Changing a minibinder against YafQ

The target is the bacterial mRNA interferase YafQ.

Target sequence: MKKFLEVAEKLAHEKPLGPKYRNRRLVGNFKGRWECHIEPGWLLVYLKTDQEIIFERTGTHSDVFK

Starting binder sequence: MPKEIDVIEVIEENGKFSVKLRDYETGEEEIYEVDPEKVRVRLVRENGRIKYYLLAVDENGNELEFEVVDPEAIGILAFLMAIYQ

A model of the two together, with the target as the first chain:
């Protein structure tokens, strides 16, 4: 929970997440979205535009990418 | 302008999901039945501040949007999104 809030705060302030969060841009049906690792085994998928960030899914890899 | 709220509780009963919200200005509480797969959290920068919005769809398909005043409530919603998706 605390690590999730740290990631949310960094994204909201447009701060770089850093390499430990392993963020990457997604493609295909998830175009415009990014994934990052809140911690090992806990993913966050978010949509990032010029004006907003939308948290769409979170959980294990299988929860997120069903 | 979206209503300002605090998130009090997420409720799950018999496979149905609801959120209990408190109106920030009046203190009045209301429960909304929502589709857990359509709960989103939107973050925007407005006037030099970060605002957080709860986006949801109720049992009738109506789109709901509320401004979440306490940013710690976002963690509660994200945690429950992980459990119920």
């Amino acid at each position: 929970m605390k690590k999730f809030l740290e990631v949310a705060e960094k994204l909201a302030h447009e701060k770089p997440l850093g390499p430990k969060y392993r963020n990457r841009r997604l493609v295909g049906n998830f175009k415009g979205r990014w994934e990052c690792h809140i911690e090992p085994g806990w993913l966050l998928v978010y949509l990032k535009t010029d004006q907003e960030i939308i948290f769409e899914r979170t959980g294990t890899h299988s929860d997120v990418f069903k | 302008m979206p209503k300002e709220i605090d998130v009090i509780e997420v409720i799950e009963e018999n496979g149905k999901f609801s959120v209990k919200l408190r109106d920030y200005e009046t203190g009045e509480e209301e429960i909304y039945e929502v589709d857990p797969e359509k709960v989103r959290v939107r973050l925007v920068r407005e006037n030099g501040r970060i605002k957080y919005y709860l986006l949801a769809v109720d049992e009738n398909g109506n789109e709901l949007e509320f401004e979440v005043v306490d940013p710690e409530a976002i963690g509660i919603l994200a945690f429950l999104m992980a459990i119920y998706q």

All structures and binding effects here are computed, and none has been measured in an experiment.

Is R42H likely to make the binder stickier toward the target? Prediction: no, likely less sticky than the reference, meaning the best design so far, here the starting binder. R42, on binder strand 4, forms a salt bridge with target E52 and rests against target I54. With histidine, no reliable complex emerges. Its shorter, mostly uncharged side chain is probably a poor partner for the glutamate.

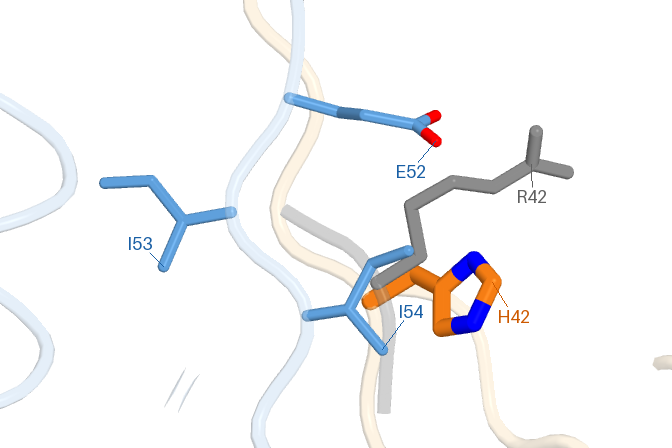
R42H beside target E52, I53 and I54, with the old side chain in gray, the new one in orange and target residues in blue. These views use one predicted model apiece and draw its polar contacts as dashes; the text goes by what most predictions agree on, which may be fewer bonds.

Does R42Y with V44E do anything to binding at all? Prediction: yes, it weakens it. Both original side chains contact target E52, and the variant has no dependable placement on the target. Tyrosine removes a positive charge and glutamate adds a negative one, so attraction to E52 may turn into repulsion.

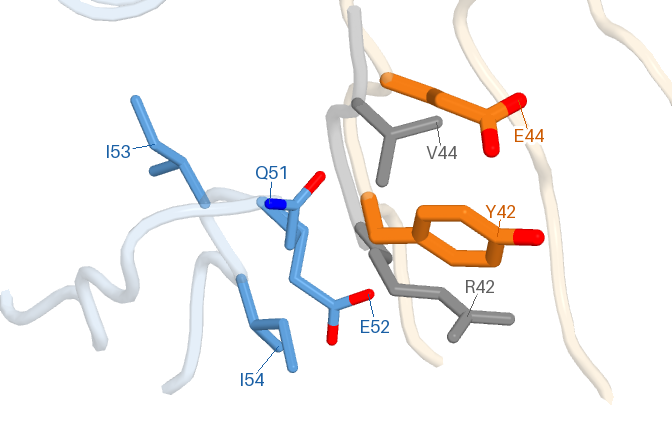
R42Y and V44E with target Q51, E52, I53 and I54.

Is the combination of Y52L, G75W and F79V neutral as far as binding goes? Prediction: yes, about neutral, so the reference stays. Binder positions 52 (strand 5) and 79 (helix) make no lasting contact before or after. In the helix, G75 only grazes target M1, F4 and L5, whereas tryptophan lies against target M1 and W42. Binder L43 also picks up target I53, and binder I74 picks up target F55, but the added contact brings no clear benefit.

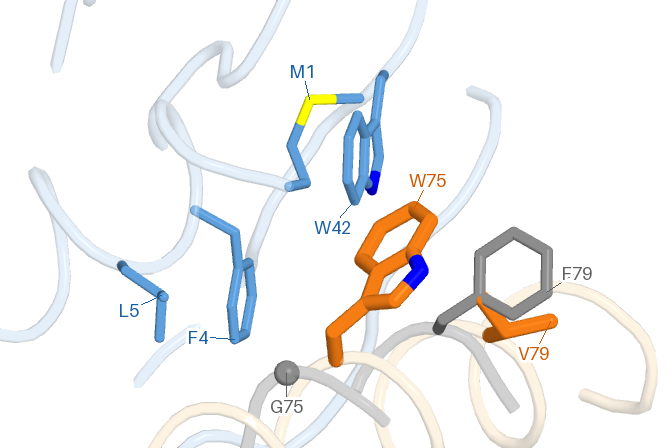
G75W and F79V with target M1, F4, L5 and W42.

Does the variant with R40Q and A78Q enhance binding to the target? Prediction: no, it reduces binding. R40, on binder strand 4, lies along target I54 and E56 and hydrogen-bonds to the E56 backbone. A78, in the helix, touches target F4. The variant yields no trustworthy complex. Losing the arginine could be responsible, as could placing a polar amide by an aromatic ring.

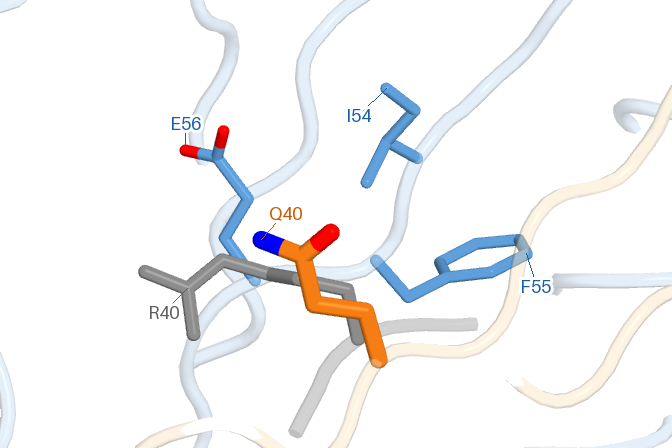
R40Q with target I54, F55 and E56.

Do Y52R, I74T and A82G together strengthen binding? Prediction: no, binding stays about the same, and the changes are not kept. Binder R52 makes a salt bridge to target E9, where tyrosine had no stable partner. Position 74 barely reaches target F4 with either side chain, and threonine also skims target L5. Glycine at 82 gives up alanine's contact with target T58 and only brushes target D63. Gain and loss may cancel.

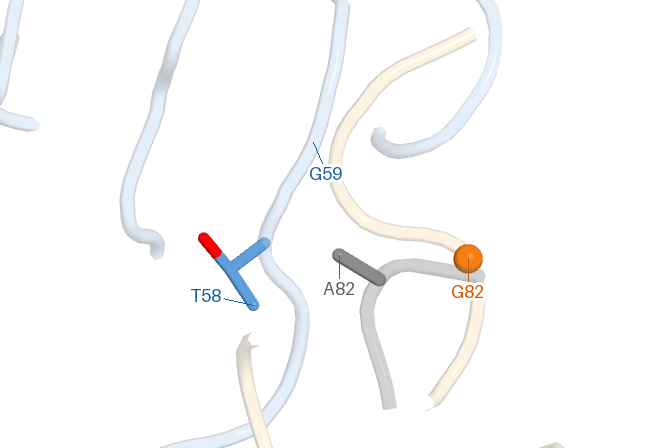
A82G with target T58 and G59.

How does R40H with L43F rate as a modification to binding? Prediction: harmful, most likely. In the reference, binder L43 pairs its backbone with target I53 and sets its side chain against target F55. The variant cannot be placed with confidence. A rigid ring may crowd this strand pairing, though the loss of R40, with its contacts to target I54 and E56, is an equally plausible cause.

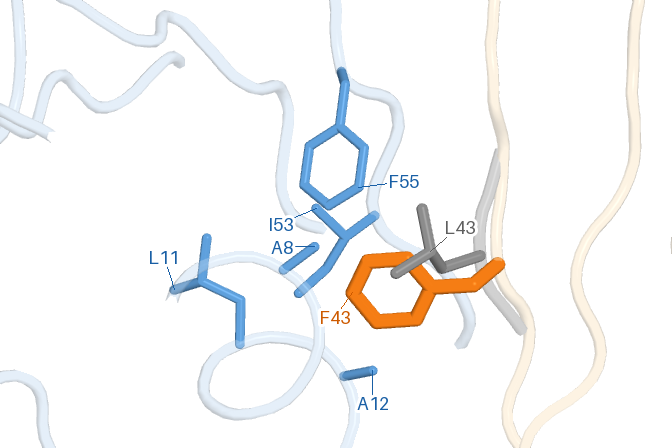
L43F with target A8, L11, A12, I53 and F55.

Are R40H, R42I and F79Y together likely to make the binder stickier? Prediction: no, likely less sticky. Again the binding position is uncertain. Binder F79 has no regular contact to lose, so suspicion falls on the two arginines. They flank target I54 and face the acidic target residues E56 and E52, and neither replacement matches their reach or charge.

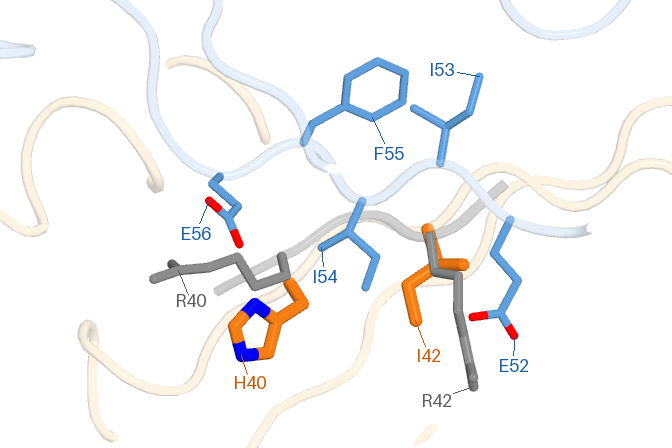
R42I and R40H with target E52, I53, I54, F55 and E56.

Does V41M with L43Q do anything to binding at all? Prediction: not really, it's neutral, and the reference stands. Both strand positions keep their backbone hydrogen bonds, 41 to target F55 and 43 to target I53, and both side chains still touch F55. Methionine also reaches target F4, while glutamine meets target A12 and hydrogen-bonds to the backbone of target A8. Flexible side chains seem to fit here, even a polar one that finds a partner.

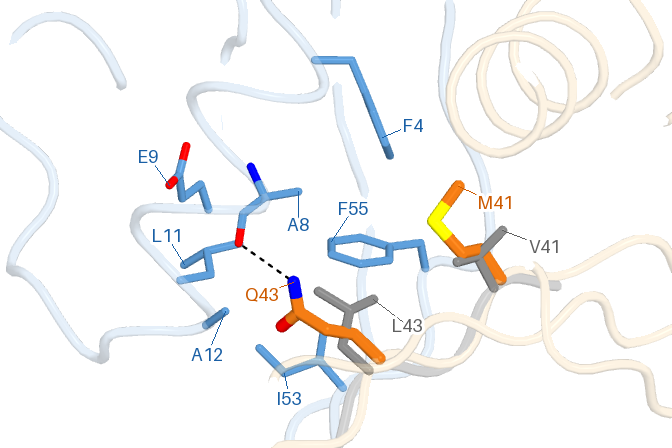
L43Q and V41M with target F4, A8, E9, L11, A12, I53 and F55.

Is L43Y with F79W neutral as far as binding goes? Prediction: no, it's detrimental. No convincing complex forms. Binder L43 sits against target F55, while binder F79 has no consistent partner. Both variants with a ring at 43 fare worse and the one with glutamine does not, which suggests limited room, although each carries a second change.

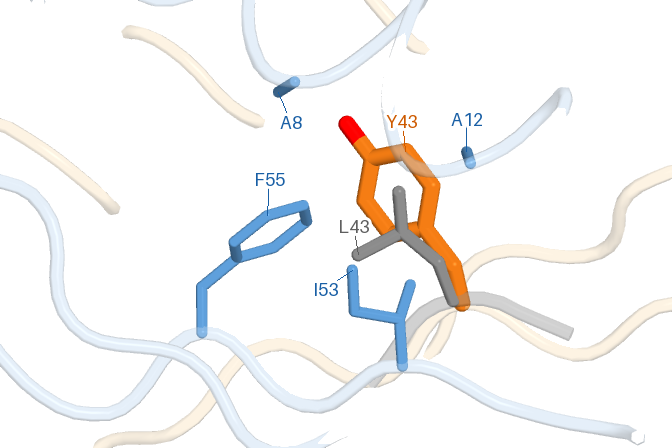
L43Y with target A8, A12, I53 and F55.

Does the variant with E29I, G75A and A78M enhance binding? Prediction: yes, it enhances binding, and it becomes the reference. Binder position 29, on strand 3, stays out of the interface. A75 settles against target F4, which glycine hardly touched. M78 trades alanine's contact with F4 for target F55, R57 and T58, and binder I50 gains target E9. Fuller packing by the helix is a reasonable explanation, and alanine also favors a helix more than glycine does, but no single change can take the credit.

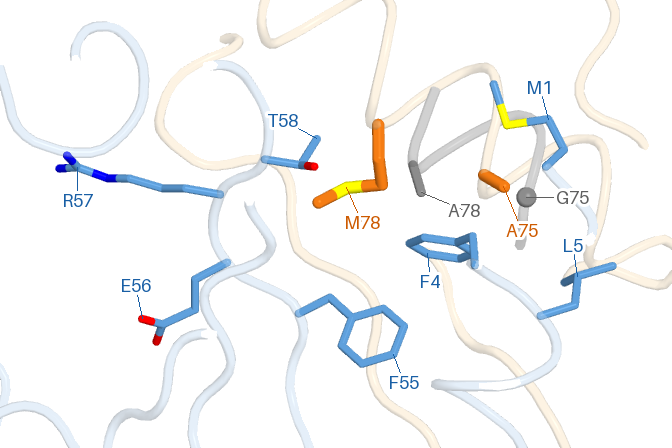
A78M and G75A with target M1, F4, L5, F55, E56, R57 and T58.

Do V7I and I76K together strengthen binding? Prediction: yes, they strengthen it, and both join the reference. The contacts do not explain why. Binder position 7, on strand 1, has no steady contact with the target, and helix position 76 only skims target M1 before and after. An effect on the binder's own fold is possible.

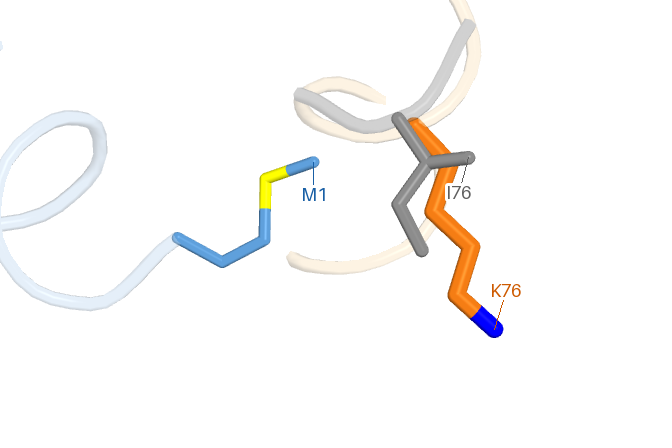
I76K with target M1.

How does M81K rate as a modification to binding? Prediction: strongly beneficial, most likely, and this variant is the new reference. Binder M81, which touched target E56 in the starting design, has no lasting contact by this stage. Lysine rests against target T58. Nearby, binder A82 gains target W42 and binder Q85 gains target D63, although the hydrogen bonds from binder R40 to target E56 and from Q85 to target K66 disappear.

As the only change, lysine accounts for the predicted gain, perhaps by reseating the end of the helix. Its charge may suit the acidic residues in this region, but no salt bridge appears.

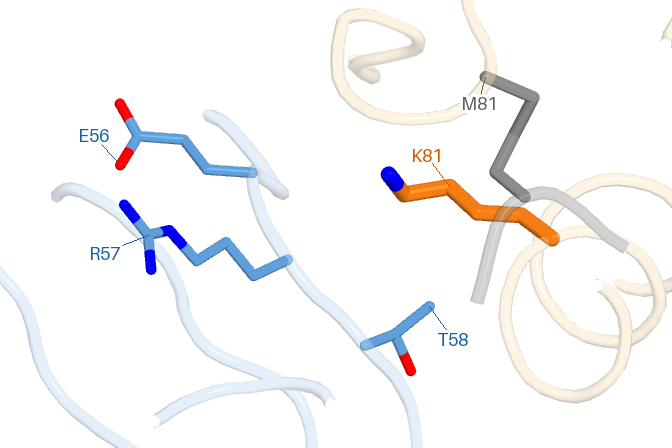
M81K with target E56, R57 and T58.

Is R40G with F79Y likely to make the binder stickier? Prediction: no, likely far less sticky. Glycine abandons arginine's contacts with target I54 and E56 and merely brushes target F55. Binder F79 now lies against target M1 and W42, and tyrosine keeps both contacts. Binder R42 packs closer to target E52, but binder R45 loses target H13. The missing arginine is the likelier cause, especially as glycine also tends to loosen a strand.

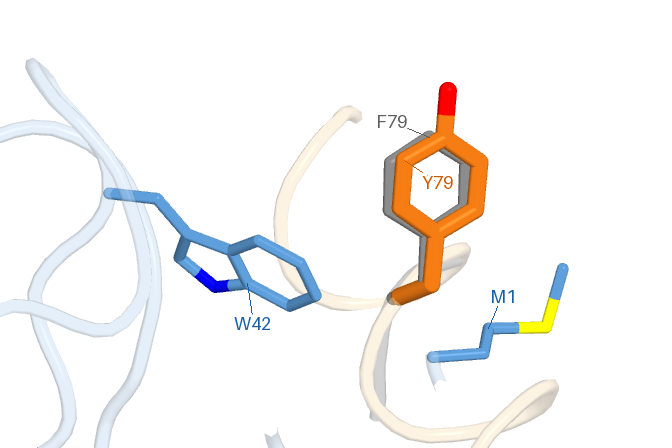
F79Y with target M1 and W42.

Does R42Y alone do anything to binding at all? Prediction: yes, it weakens it greatly. Tyrosine still touches target I54 but cannot make the salt bridge to target E52. Binder R40 also loses I54, and binder R45 loses target H13. Covering the isoleucine is apparently not enough: the charge pair may steady the whole strand, which fits the poorer results with histidine and isoleucine at 42.

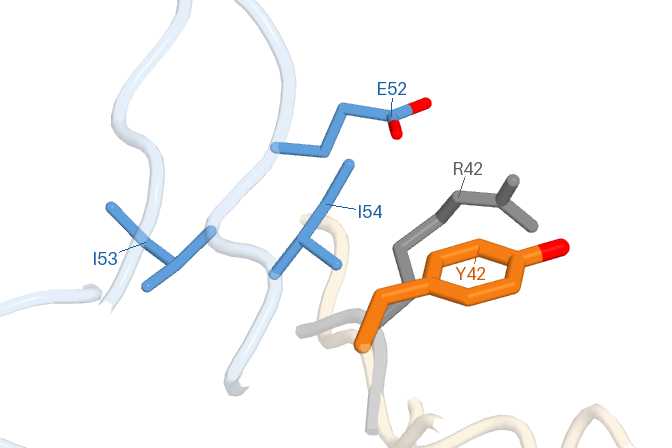
R42Y with target E52, I53 and I54.

Is E72K with K81N neutral as far as binding goes? Prediction: no, it's highly detrimental. In the binder helix, E72 packs against target L5, which lysine barely reaches, and N81 lacks lysine's contact with target T58. Binder R42 packs closer to target E52, but binder L43, R45 and Q85 lose target I53, H13 and D63, respectively. Asparagine may be too short, though the charge reversal at 72 could share the blame.

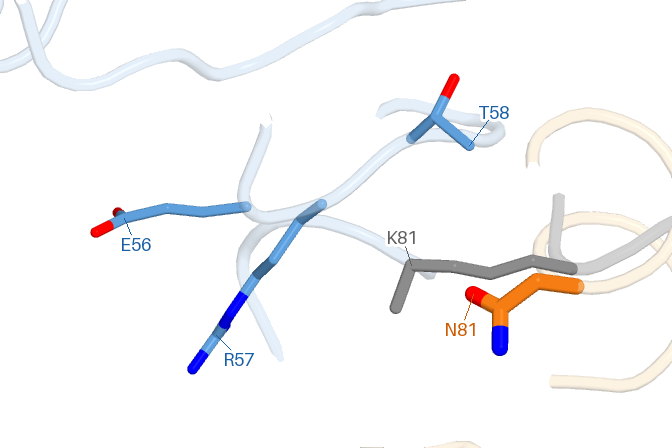
K81N with target E56, R57 and T58.

Does the variant with R45H and A75W enhance binding? Prediction: no, it reduces binding sharply. Histidine on binder strand 4 keeps arginine's contact with target H13. A75 nestles among target M1, F4 and L5, whereas tryptophan reaches target F4, A8 and F55. Binder V41 loses F55, and binder M78 shifts onto it, leaving target F4 and T58. Tryptophan was tolerated in the earlier variant with alanine at 78, so it may now be competing with methionine for space. A contribution from R45H cannot be excluded.

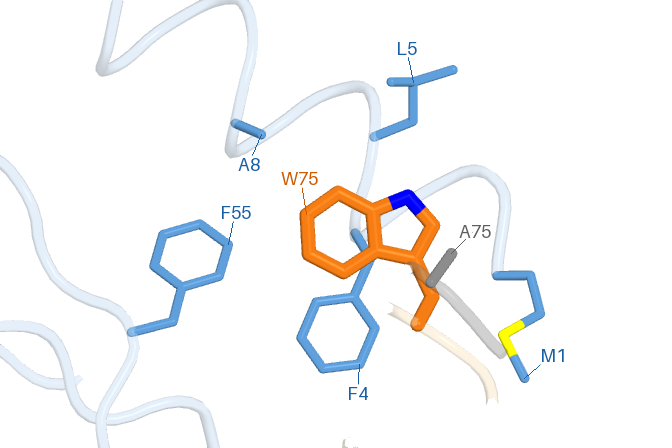
A75W with target M1, F4, L5, A8 and F55.

Do E37Y and P71V together strengthen binding? Prediction: no, binding gets much weaker. In a binder loop, E37 only grazes target E56, while tyrosine packs against and hydrogen-bonds to target K66. Position 71 barely meets target L5 either way, and binder I74 loses target F4. These contacts hardly explain so large a drop, though proline may help shape the start of the helix.

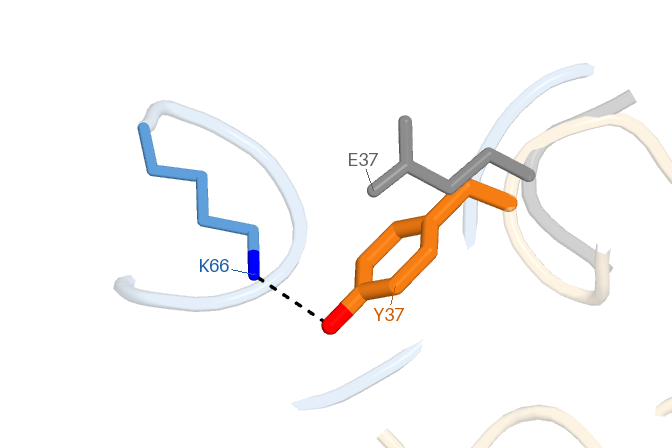
E37Y with target K66.

How does A75G with K81M rate as a modification to binding? Prediction: very harmful, most likely. Both helix positions return to their starting residues. Glycine only skims target M1 and F4, where alanine fitted against both and target L5, and methionine loses target T58. Binder R42 adds packing with target E52, to no avail. The drop agrees with the earlier gain from M81K alone, so the share due to glycine is unclear.

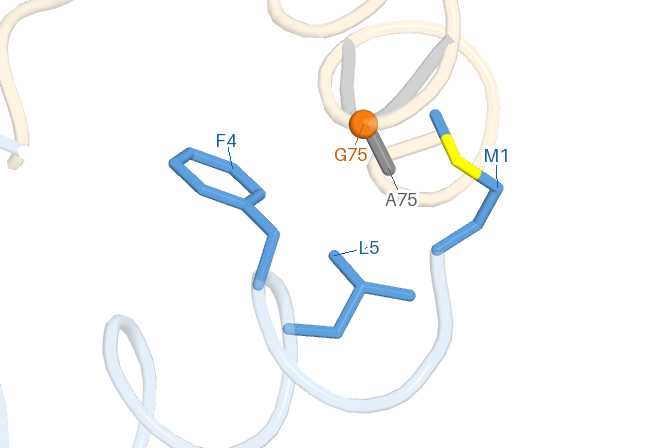
A75G with target M1, F4 and L5.

The best design overall is the reference reached with M81K. It carries V7I, E29I, G75A, I76K, A78M and M81K, and is predicted to bind far better than the starting binder, with a confidently modelled interface.

Final binder sequence: MPKEIDIIEVIEENGKFSVKLRDYETGEIEIYEVDPEKVRVRLVRENGRIKYYLLAVDENGNELEFEVVDPEAIAKLMFLKAIYQ

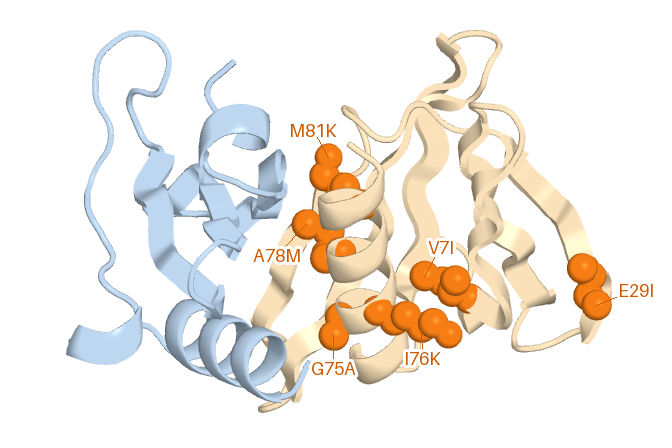
The whole final complex, with the target in pale blue, the binder in pale orange and side chains that differ from the start as orange spheres.

For this target, the predictions favor a binder strand whose backbone pairs with target F55 and I53 through positions 41 and 43. Valine and leucine serve there, and methionine with glutamine is tolerated. The best-supported side chain on this strand is R42, bridging to target E52. R40 over target I54 and E56 also looks worth keeping, though it is never changed alone. Binder R45 and I50 extend the interface to target H13.

On the helix, the predictions favor a small alanine at 75 against target M1, F4 and L5, a flexible methionine at 78 between target F4 and T58, and above all lysine at 81 against T58. Binder F79 and A82 cover target W42. They disfavor replacing R40, R42 or K81 and, less certainly, rings at 43 or tryptophan at 75 alongside M78. An extra salt bridge or hydrogen bond at the margins is no guarantee of better predicted binding.